Building an antibody interface on a bacterial DUF4242 protein

A glutamate on a loop just past the end of a helix was the most distinctive residue of this site, with both chains of the starting antibody Fv meeting around it. It belonged to the target, a bacterial DUF4242 domain-containing protein. Every structure and every effect on binding described here was computed by a predictive model, and none was measured.

Target sequence: MPRYVVERDLPDAGKLSSSDLQGISQKSCDVLEQLGPKVQWVESYVTDDKVYCVYISPDETLIRKHAELGEFPVTSIKEVKTIIDPTTAE

Starting design: VH: EVQLVESGGGLVQPKGSLKLSCAASGFTFDDLGQNWVRQAPGKGLEWVARINDPAKYPATYYADSVKDRFTISRDDSQSMLYLQMNNLKTEDTAMYYCVRLKFDEDDGGTYSLHKYWGQGTLVTVSA VL: DIQMTQSTSSLSASLGDRVTISCRASQDIVIFLNWYQQKPDGTVKVLIYYISTLASGVPSRFSGSGSGTDYSLTISNLEQEDIATYFCQQTFAFPWTFGGGTKLEIK

Backbone model:
């Protein structure tokens, strides 16, 4: 099943408190429950002014619906074609 | 250019019924979420109802004040959004706006969030 | 339900002024605060998403700030076309709710 990386521009994202991040995460989980088990949130990387979210989903449509239902910021959605790590060099 | 045009408002007596329509043009009409928002005379904005894609993730949401009296529906083949209003009350007197959220892809492959609003259609419930 | 309060219902200012409109949420809404402009003819458009992100086509004299429960919209260098009523909105939790509005008038 395809993976997607979602880029979200969010000024001062790196300054969000633990309770802010908990609230965002709960909202995301609530939306995912509405969408059903076909879309899975893997993890997100919070940086100074951007958040990069990884999902497993049958297509991009579910990723767009997640953002629409939760009104989450979206800058780009990219399908992961392959994953590499140090073992790829072997 | 994106346009949302509401119609179907008018004068109706309490306990009467009315069906509002919202026609969309200027973009591909697909599985976007669509809303009704109302404004009573001299009052603020109140969200009324939301409908998701009926084919993939059918869900409708209603404000408590209209639940079981109003029904939101859509016809994507005609780019239409509807609000069936039954058992109308004087409190339902308001300007009704069609509101749509869309993530548009800009040049260069980035997305921008847009909330489009129609001009509104007036519903007056008066004995 | 999350209540959104705009304590100032109307505000008068002069052309060229800097104006700040306040909005308070009944609980922390994190980043999920939008601002809307309603012109006298009734047309509504979004000005700001997520506290501070300007919507497409909105002049840079508009800015937003705030966190937690307290938010503000600032208009620098007020222009005639800025005569409108301004609403805040939270989208953190269902149902989505709006502030009561602040009507801005030019002296």

Numbering runs sequentially along each chain and follows no antibody scheme. Binder residues are marked heavy-chain or light-chain, and unmarked residues belong to the target.

At the start, that glutamate, E71, formed a salt bridge with heavy-chain K115. The light chain covered the helix bearing D20, I24 and K27, while the heavy-chain loop CDR-H3 reached across to V74 through I77. Each mutant was made from, and compared with, the best design so far, called the working design.

Mutant 1. I'd have called heavy-chain D31W with heavy-chain Y57K neutral for predicted binding. The aspartate had made a backbone hydrogen bond to K65, and the tyrosine had rested against L35 and L62. Neither replacement held a steady contact, which suggested that the old interactions were dispensable in this setting. The starting sequence remained the working design.

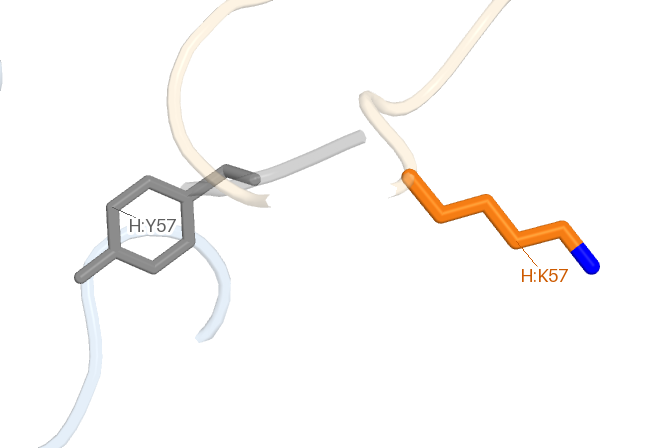
Heavy-chain Y57K is shown with the old binder laid onto the new pose, the old side chain gray and the new one orange, while target residues, blue in other close-ups, are too distant to be drawn. Here and below, any dashes link polar atoms that lie close in one sampled model; the discussion ignores those that don't recur across predictions.

Mutant 2. When heavy-chain Y57P and heavy-chain F103E were applied, contact with the target was predicted to weaken. The phenylalanine, in CDR-H3, had lain against A67, E68 and V74. The mutant could not be placed reliably, so its new contacts were unknown. Putting a negative charge on that partly nonpolar surface, beside acidic E68, was a plausible cause, although proline may also have strained CDR-H2.

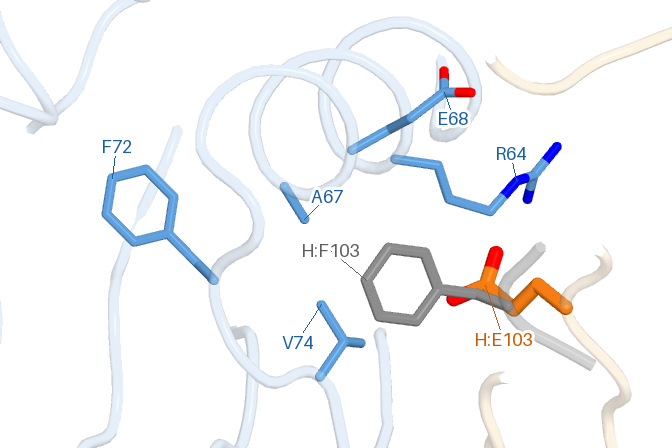
Heavy-chain F103E is shown with target R64, A67, E68, F72 and V74.

Mutant 3. With heavy-chain D31Y, heavy-chain Y57G and light-chain T53I, the binder was expected to bind less tightly. No trustworthy pose emerged, and the old contacts explained little: the threonine had no steady partner, and mutant 1 had tolerated losing the contacts at both heavy-chain positions. Glycine might have loosened CDR-H2, but that was only a guess.

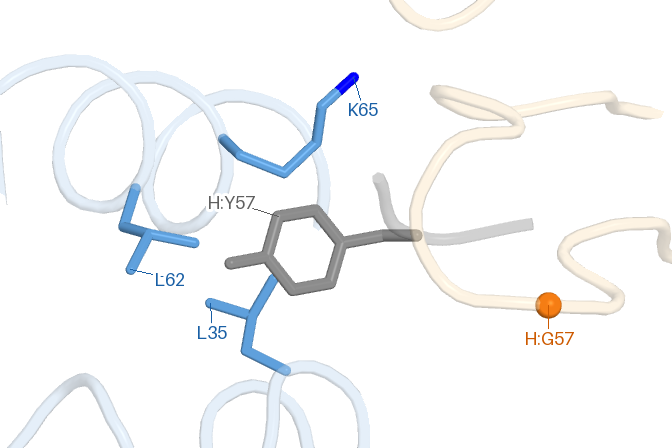
Heavy-chain Y57G is shown near target L35, L62 and K65, with the mutant laid onto the earlier pose.

Mutant 4. The short version for light-chain F32E with light-chain T91N: much worse predicted binding. The CDR-L1 phenylalanine had nestled among I24, K27 and F72, while the CDR-L3 threonine had touched E71 and made a backbone hydrogen bond to K27. The new arrangement was uncertain. Glutamate could in principle pair with K27, but it probably suited the surrounding hydrophobic surface poorly.

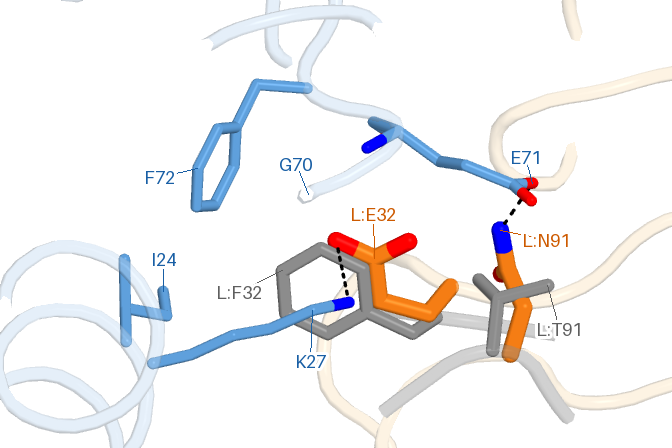
Light-chain F32E and light-chain T91N appear with target I24, K27, G70, E71 and F72.

Mutant 5. What happened to modelled binding with heavy-chain Y57R and light-chain F92L was that it went down. The phenylalanine, in CDR-L3, had covered G23 and made a backbone hydrogen bond to K27. Glycine leaves a flat patch on a helix, which a ring may cover better than a branched leucine. Without a dependable pose, that effect could not be separated from putting arginine near L35, L62 and positively charged K65.

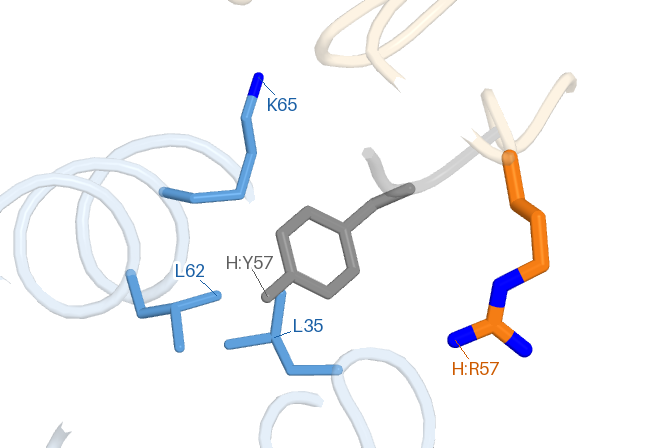
Heavy-chain Y57R is shown beside target L35, L62 and K65, with the mutant superimposed on the earlier pose.

Mutant 6. Relative to the working design, the heavy-chain mutations D31N, G109M and Y111F made a poorer predicted binder. The glycine had only grazed T75 and S76. The tyrosine had lain along R64, V74, S76 and I77, paired its backbone with T75 and hydrogen-bonded to E60. Phenylalanine lacks the hydroxyl for that last bond, a possible cost, though the pose was unresolved and methionine's bulk could also have mattered.

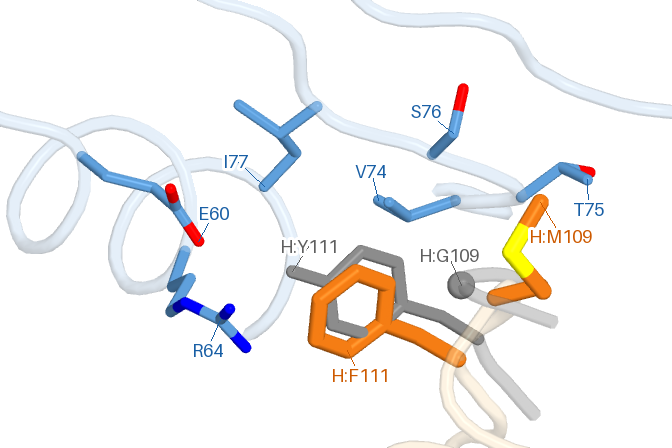
Heavy-chain Y111F and heavy-chain G109M appear with target E60, R64 and V74 through I77.

Mutant 7. I'd have called heavy-chain G33P with light-chain V30G a loser by a wide margin for predicted binding. The CDR-L1 valine had leaned on D20 and I24, whereas the CDR-H1 glycine had made no lasting contact. The mutant found no convincing placement. Removing the valine side chain probably gave up useful packing, and proline may have distorted the heavy-chain loop.

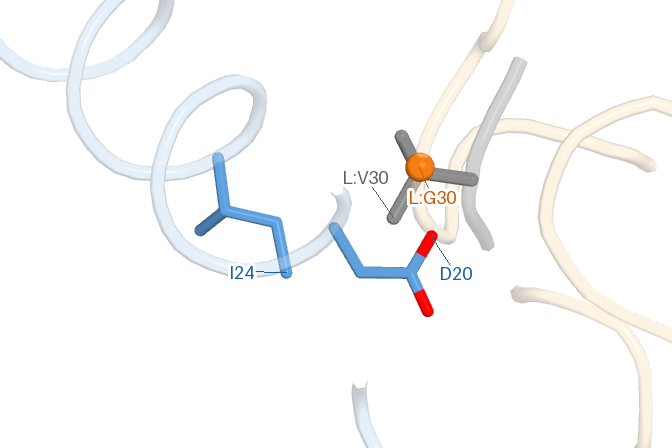
Light-chain V30G is shown next to target D20 and I24.

Mutant 8. When heavy-chain R50W, heavy-chain F103R and light-chain V30A were applied, contact with the target was expected to weaken sharply. The original CDR-H2 arginine had just brushed E68, L69 and E71. The new contacts could not be established. Possible costs included crowding by tryptophan, a charge where the ring had met A67 and V74, and an alanine too short to cover I24.

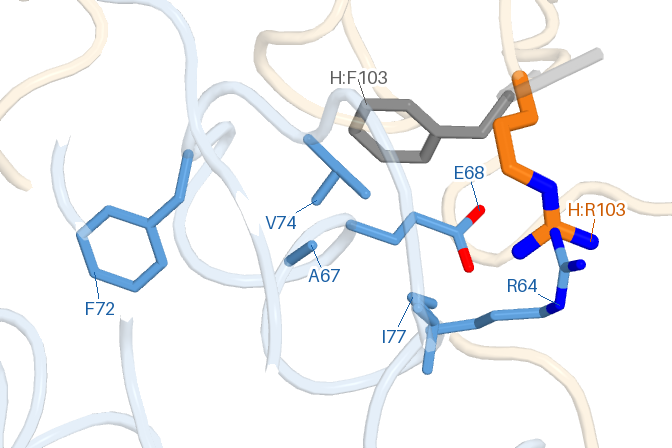
Heavy-chain F103R is shown among target R64, A67, E68, F72, V74 and I77, with the mutant laid onto the earlier pose.

Mutant 9. With heavy-chain L32R, light-chain D28E and light-chain F92I, the binder was expected to bind far less tightly. The leucine had sat at the fringe of K65 and E68, where arginine would meet mixed charges. The aspartate had been near the like-charged D20, and glutamate kept that charge. As in mutant 5, the ring over G23 was removed, a shared suspect that the uncertain structure could not confirm.

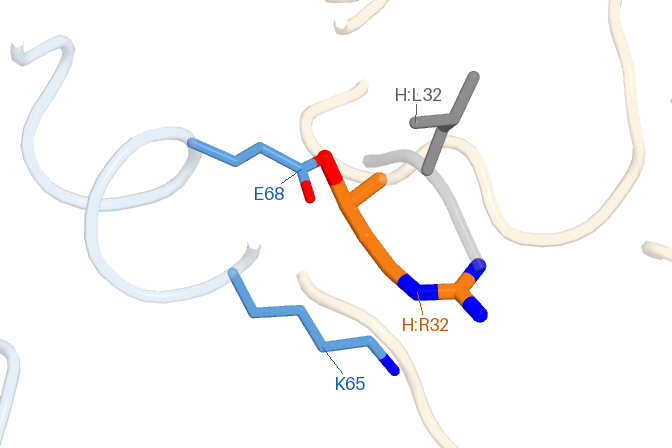
Heavy-chain L32R is shown with target K65 and E68.

Mutant 10. The short version for heavy-chain G33A, heavy-chain Y111R and light-chain F32W: about the same predicted binding. Alanine gained a backbone hydrogen bond to E68. Tryptophan retained the old ring's contacts, reached E71 and hydrogen-bonded to the backbone of G70 and E71. Arginine kept the backbone pairing with T75 and formed a salt bridge with E60, but surrendered the tyrosine's packing and sat near positive R64. Gains and losses may have cancelled, and these mutations were not kept.

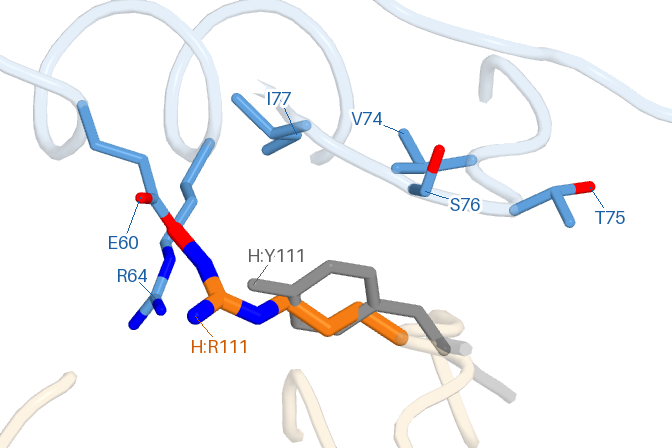
Heavy-chain Y111R appears with target E60, R64 and V74 through I77.

Mutant 11. What happened to computed binding with heavy-chain L101F and light-chain Y50R was that it fell steeply. The CDR-L2 tyrosine had lain across E71, F72 and P73, hydrogen-bonding to the backbone of E71 and F72. The leucine had pressed against E68 and E71. No reliable pose showed what replaced them, but arginine probably could not reproduce the tyrosine's fit, and phenylalanine may have crowded the same loop.

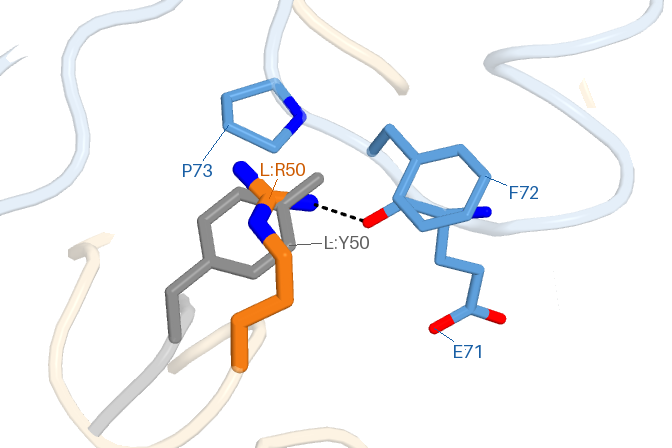
Light-chain Y50R is shown with target E71, F72 and P73.

Mutant 12. Relative to the working design, light-chain V30F with light-chain S52G made a poorer predicted binder. The serine had only skimmed P11, so its direct contact seemed a small loss. The mutant's placement was doubtful, but phenylalanine may have been too large for the valine's space against D20 and I24.

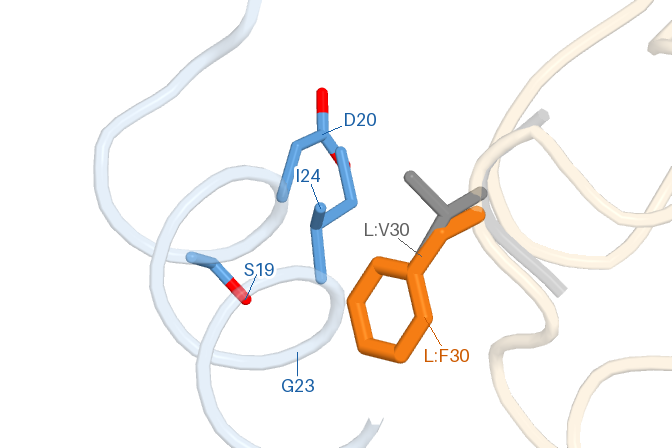
Light-chain V30F appears beside target S19, D20, G23 and I24.

Mutant 13. I'd have called the heavy-chain combination G33E, Y57L and Y111K a big loser for predicted binding. No credible pose was available. Lysine removed the ring along V74 through I77, though mutant 10 had absorbed a similar loss alongside other changes. The glutamate was another suspect, since alanine at that position had reached E68, which would repel an acid.

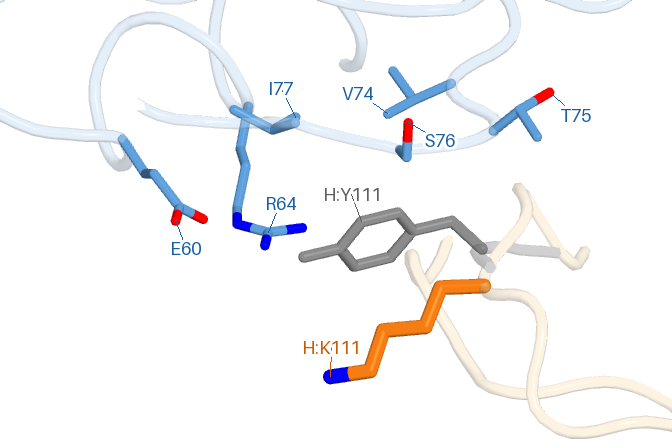
Heavy-chain Y111K is shown with target E60, R64 and V74 through I77.

Mutant 14. When heavy-chain Y57G, heavy-chain F103W and light-chain N34R were applied, contact with the target was predicted to weaken greatly. The asparagine had been at the edge of E71, which already had heavy-chain K115 as a partner. Arginine there, or a larger ring against A67, E68 and V74, may have overfilled the interface, but the structure was too uncertain to tell. The working design was still the starting sequence.

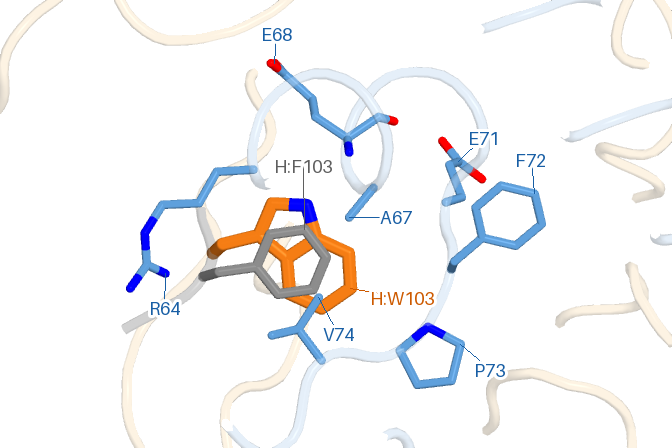
Heavy-chain F103W appears among target R64, A67, E68 and E71 through V74.

Mutant 15. With the heavy-chain mutations G33L, K56V and T110R, the binder was expected to bind far more tightly. All three positions had made little or no contact. Now leucine reached from CDR-H1 to L69, and valine in CDR-H2 settled against L35 and K65, replacing a charge that K65 might have repelled. Arginine in CDR-H3 lay against T75 and formed a salt bridge with D9, despite sitting near the target's K50. Elsewhere, heavy-chain D53 paired with K65 and light-chain W96 hydrogen-bonded to E71, while heavy-chain Y57 left L35 and light-chain F32 left I24. Added nonpolar packing and charge pairing probably drove the gain, though no mutation could be credited alone. This became the working design.

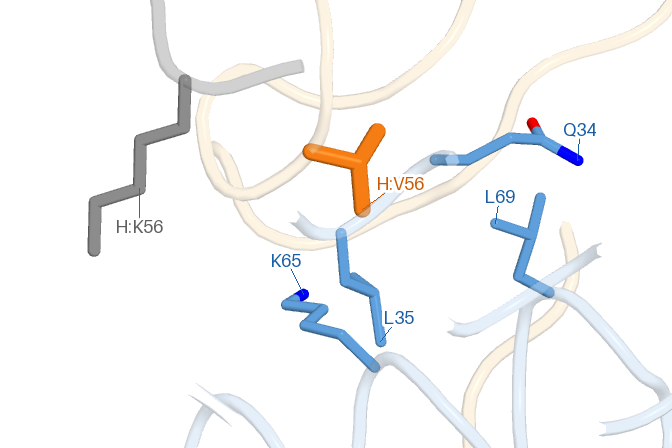
Heavy-chain K56V is shown with target Q34, L35, K65 and L69, with the old binder laid onto the new pose.

Mutant 16. The short version for heavy-chain R50L with heavy-chain Y57H: worse predicted binding. Leucine rested on L69, which arginine had only grazed. Histidine kept the backbone hydrogen bond that the tyrosine by then made with Q34, but lost the packing against it. The bond from light-chain W96 to E71 also disappeared. The arginine may have helped organize its neighbours, although the mixed gains and losses did not clearly explain the result.

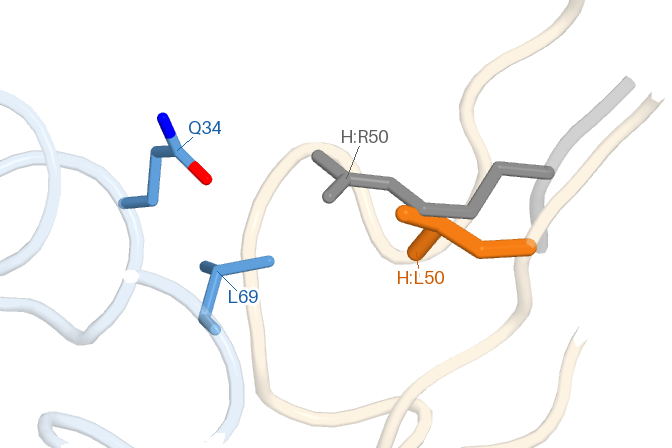
Heavy-chain R50L appears with target Q34 and L69.

Mutant 17. What happened to modelled binding with heavy-chain F103L and light-chain V30P was that it went up. Leucine kept the packing on E68 and V74 and a backbone hydrogen bond to E68, while trading A67 for R64. Proline held the valine's place against D20 and I24, and neighbouring light-chain I31 reached L16. Heavy-chain Y111 added packing on T75, although heavy-chain Y61 lost its hydrogen bond to Q34. A closer nonpolar fit or a stiffer CDR-L1 could have explained the gain. Both mutations joined the working design.

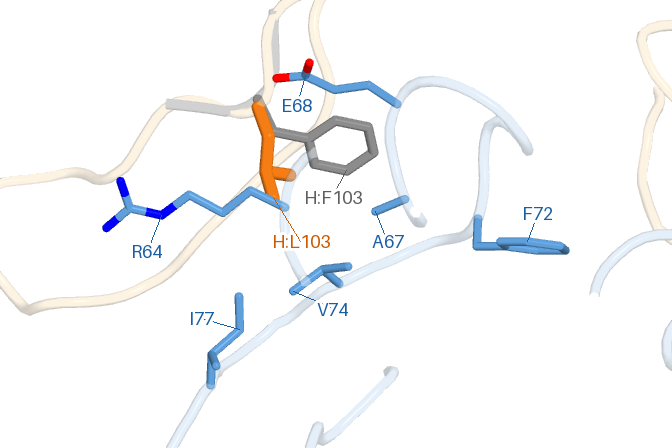
Heavy-chain F103L is shown among target R64, A67, E68, F72, V74 and I77.

Mutant 18. Relative to the working design, heavy-chain R50L with light-chain Y50V made a far poorer predicted binder. This time the leucine found no stable contact. Valine touched only P73, giving up the tyrosine's packing on E71 and F72 and its hydrogen bonds to their backbone. Light-chain F92 also lost its bond to K27. The larger drop than in mutant 16 pointed toward the missing tyrosine, though the backgrounds differed. Neither mutation was kept.

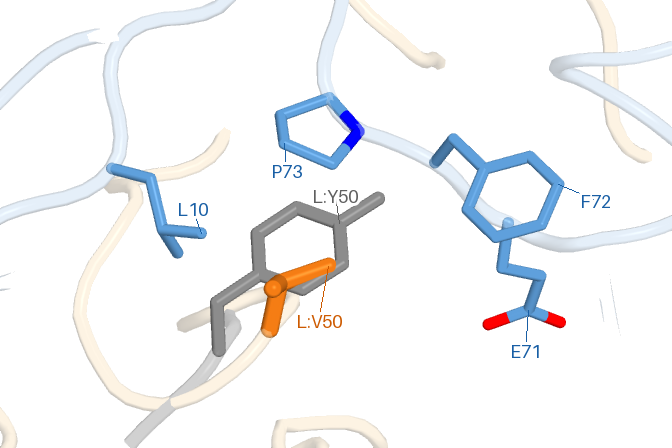
Light-chain Y50V appears with target L10, E71, F72 and P73.

The best design overall was mutant 17, which carried heavy-chain G33L, K56V, F103L and T110R together with light-chain V30P. Its interface was modelled with confidence, and it was predicted to bind far better than the start.

Final design: VH: EVQLVESGGGLVQPKGSLKLSCAASGFTFDDLLQNWVRQAPGKGLEWVARINDPAVYPATYYADSVKDRFTISRDDSQSMLYLQMNNLKTEDTAMYYCVRLKLDEDDGGRYSLHKYWGQGTLVTVSA VL: DIQMTQSTSSLSASLGDRVTISCRASQDIPIFLNWYQQKPDGTVKVLIYYISTLASGVPSRFSGSGSGTDYSLTISNLEQEDIATYFCQQTFAFPWTFGGGTKLEIK

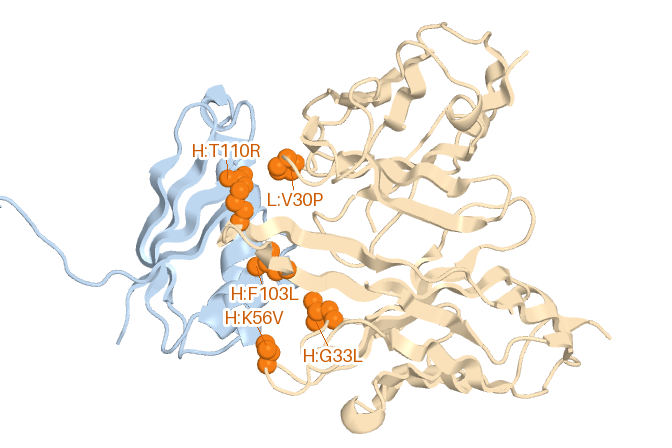
The whole final complex is shown with the target pale blue, the binder pale orange and the side chains that differ from the start as orange spheres.

The predictions favored a binder that enclosed E71 and its loop. Light-chain Y50 supplied a ring and hydrogen bonds to the loop's backbone, heavy-chain K115 a countercharge, light-chain W96 a hydrogen bond, and heavy-chain L101 and L113 nonpolar cover. Along the helix from D20 to K27, they favored aromatic rings at light-chain positions 32 and 92 and a compact proline or valine at light-chain position 30.

On the heavy-chain side, they favored moderate aliphatic side chains at positions 33, 56 and 103, facing the target's L69, L35 and V74 respectively. Heavy-chain Y111 linked E60 to the strand around T75, with arginine tolerated there in one combination. Complementary charges completed the modelled interface: heavy-chain D53 with K65, heavy-chain E105 with R64, and heavy-chain R110 with D9.

The predictions disfavored mutants with charge or extra bulk at heavy-chain position 103, an acid at heavy-chain position 33 or light-chain position 32, or a very small or large residue at light-chain position 30. Every mutant that replaced light-chain Y50, light-chain F92 or heavy-chain R50 also fared worse. Because mutations always came in groups, these preferences remained inferences. The largest predicted gain came from leaving the central contact residues in place and giving nearly idle positions side chains that matched the surface opposite them.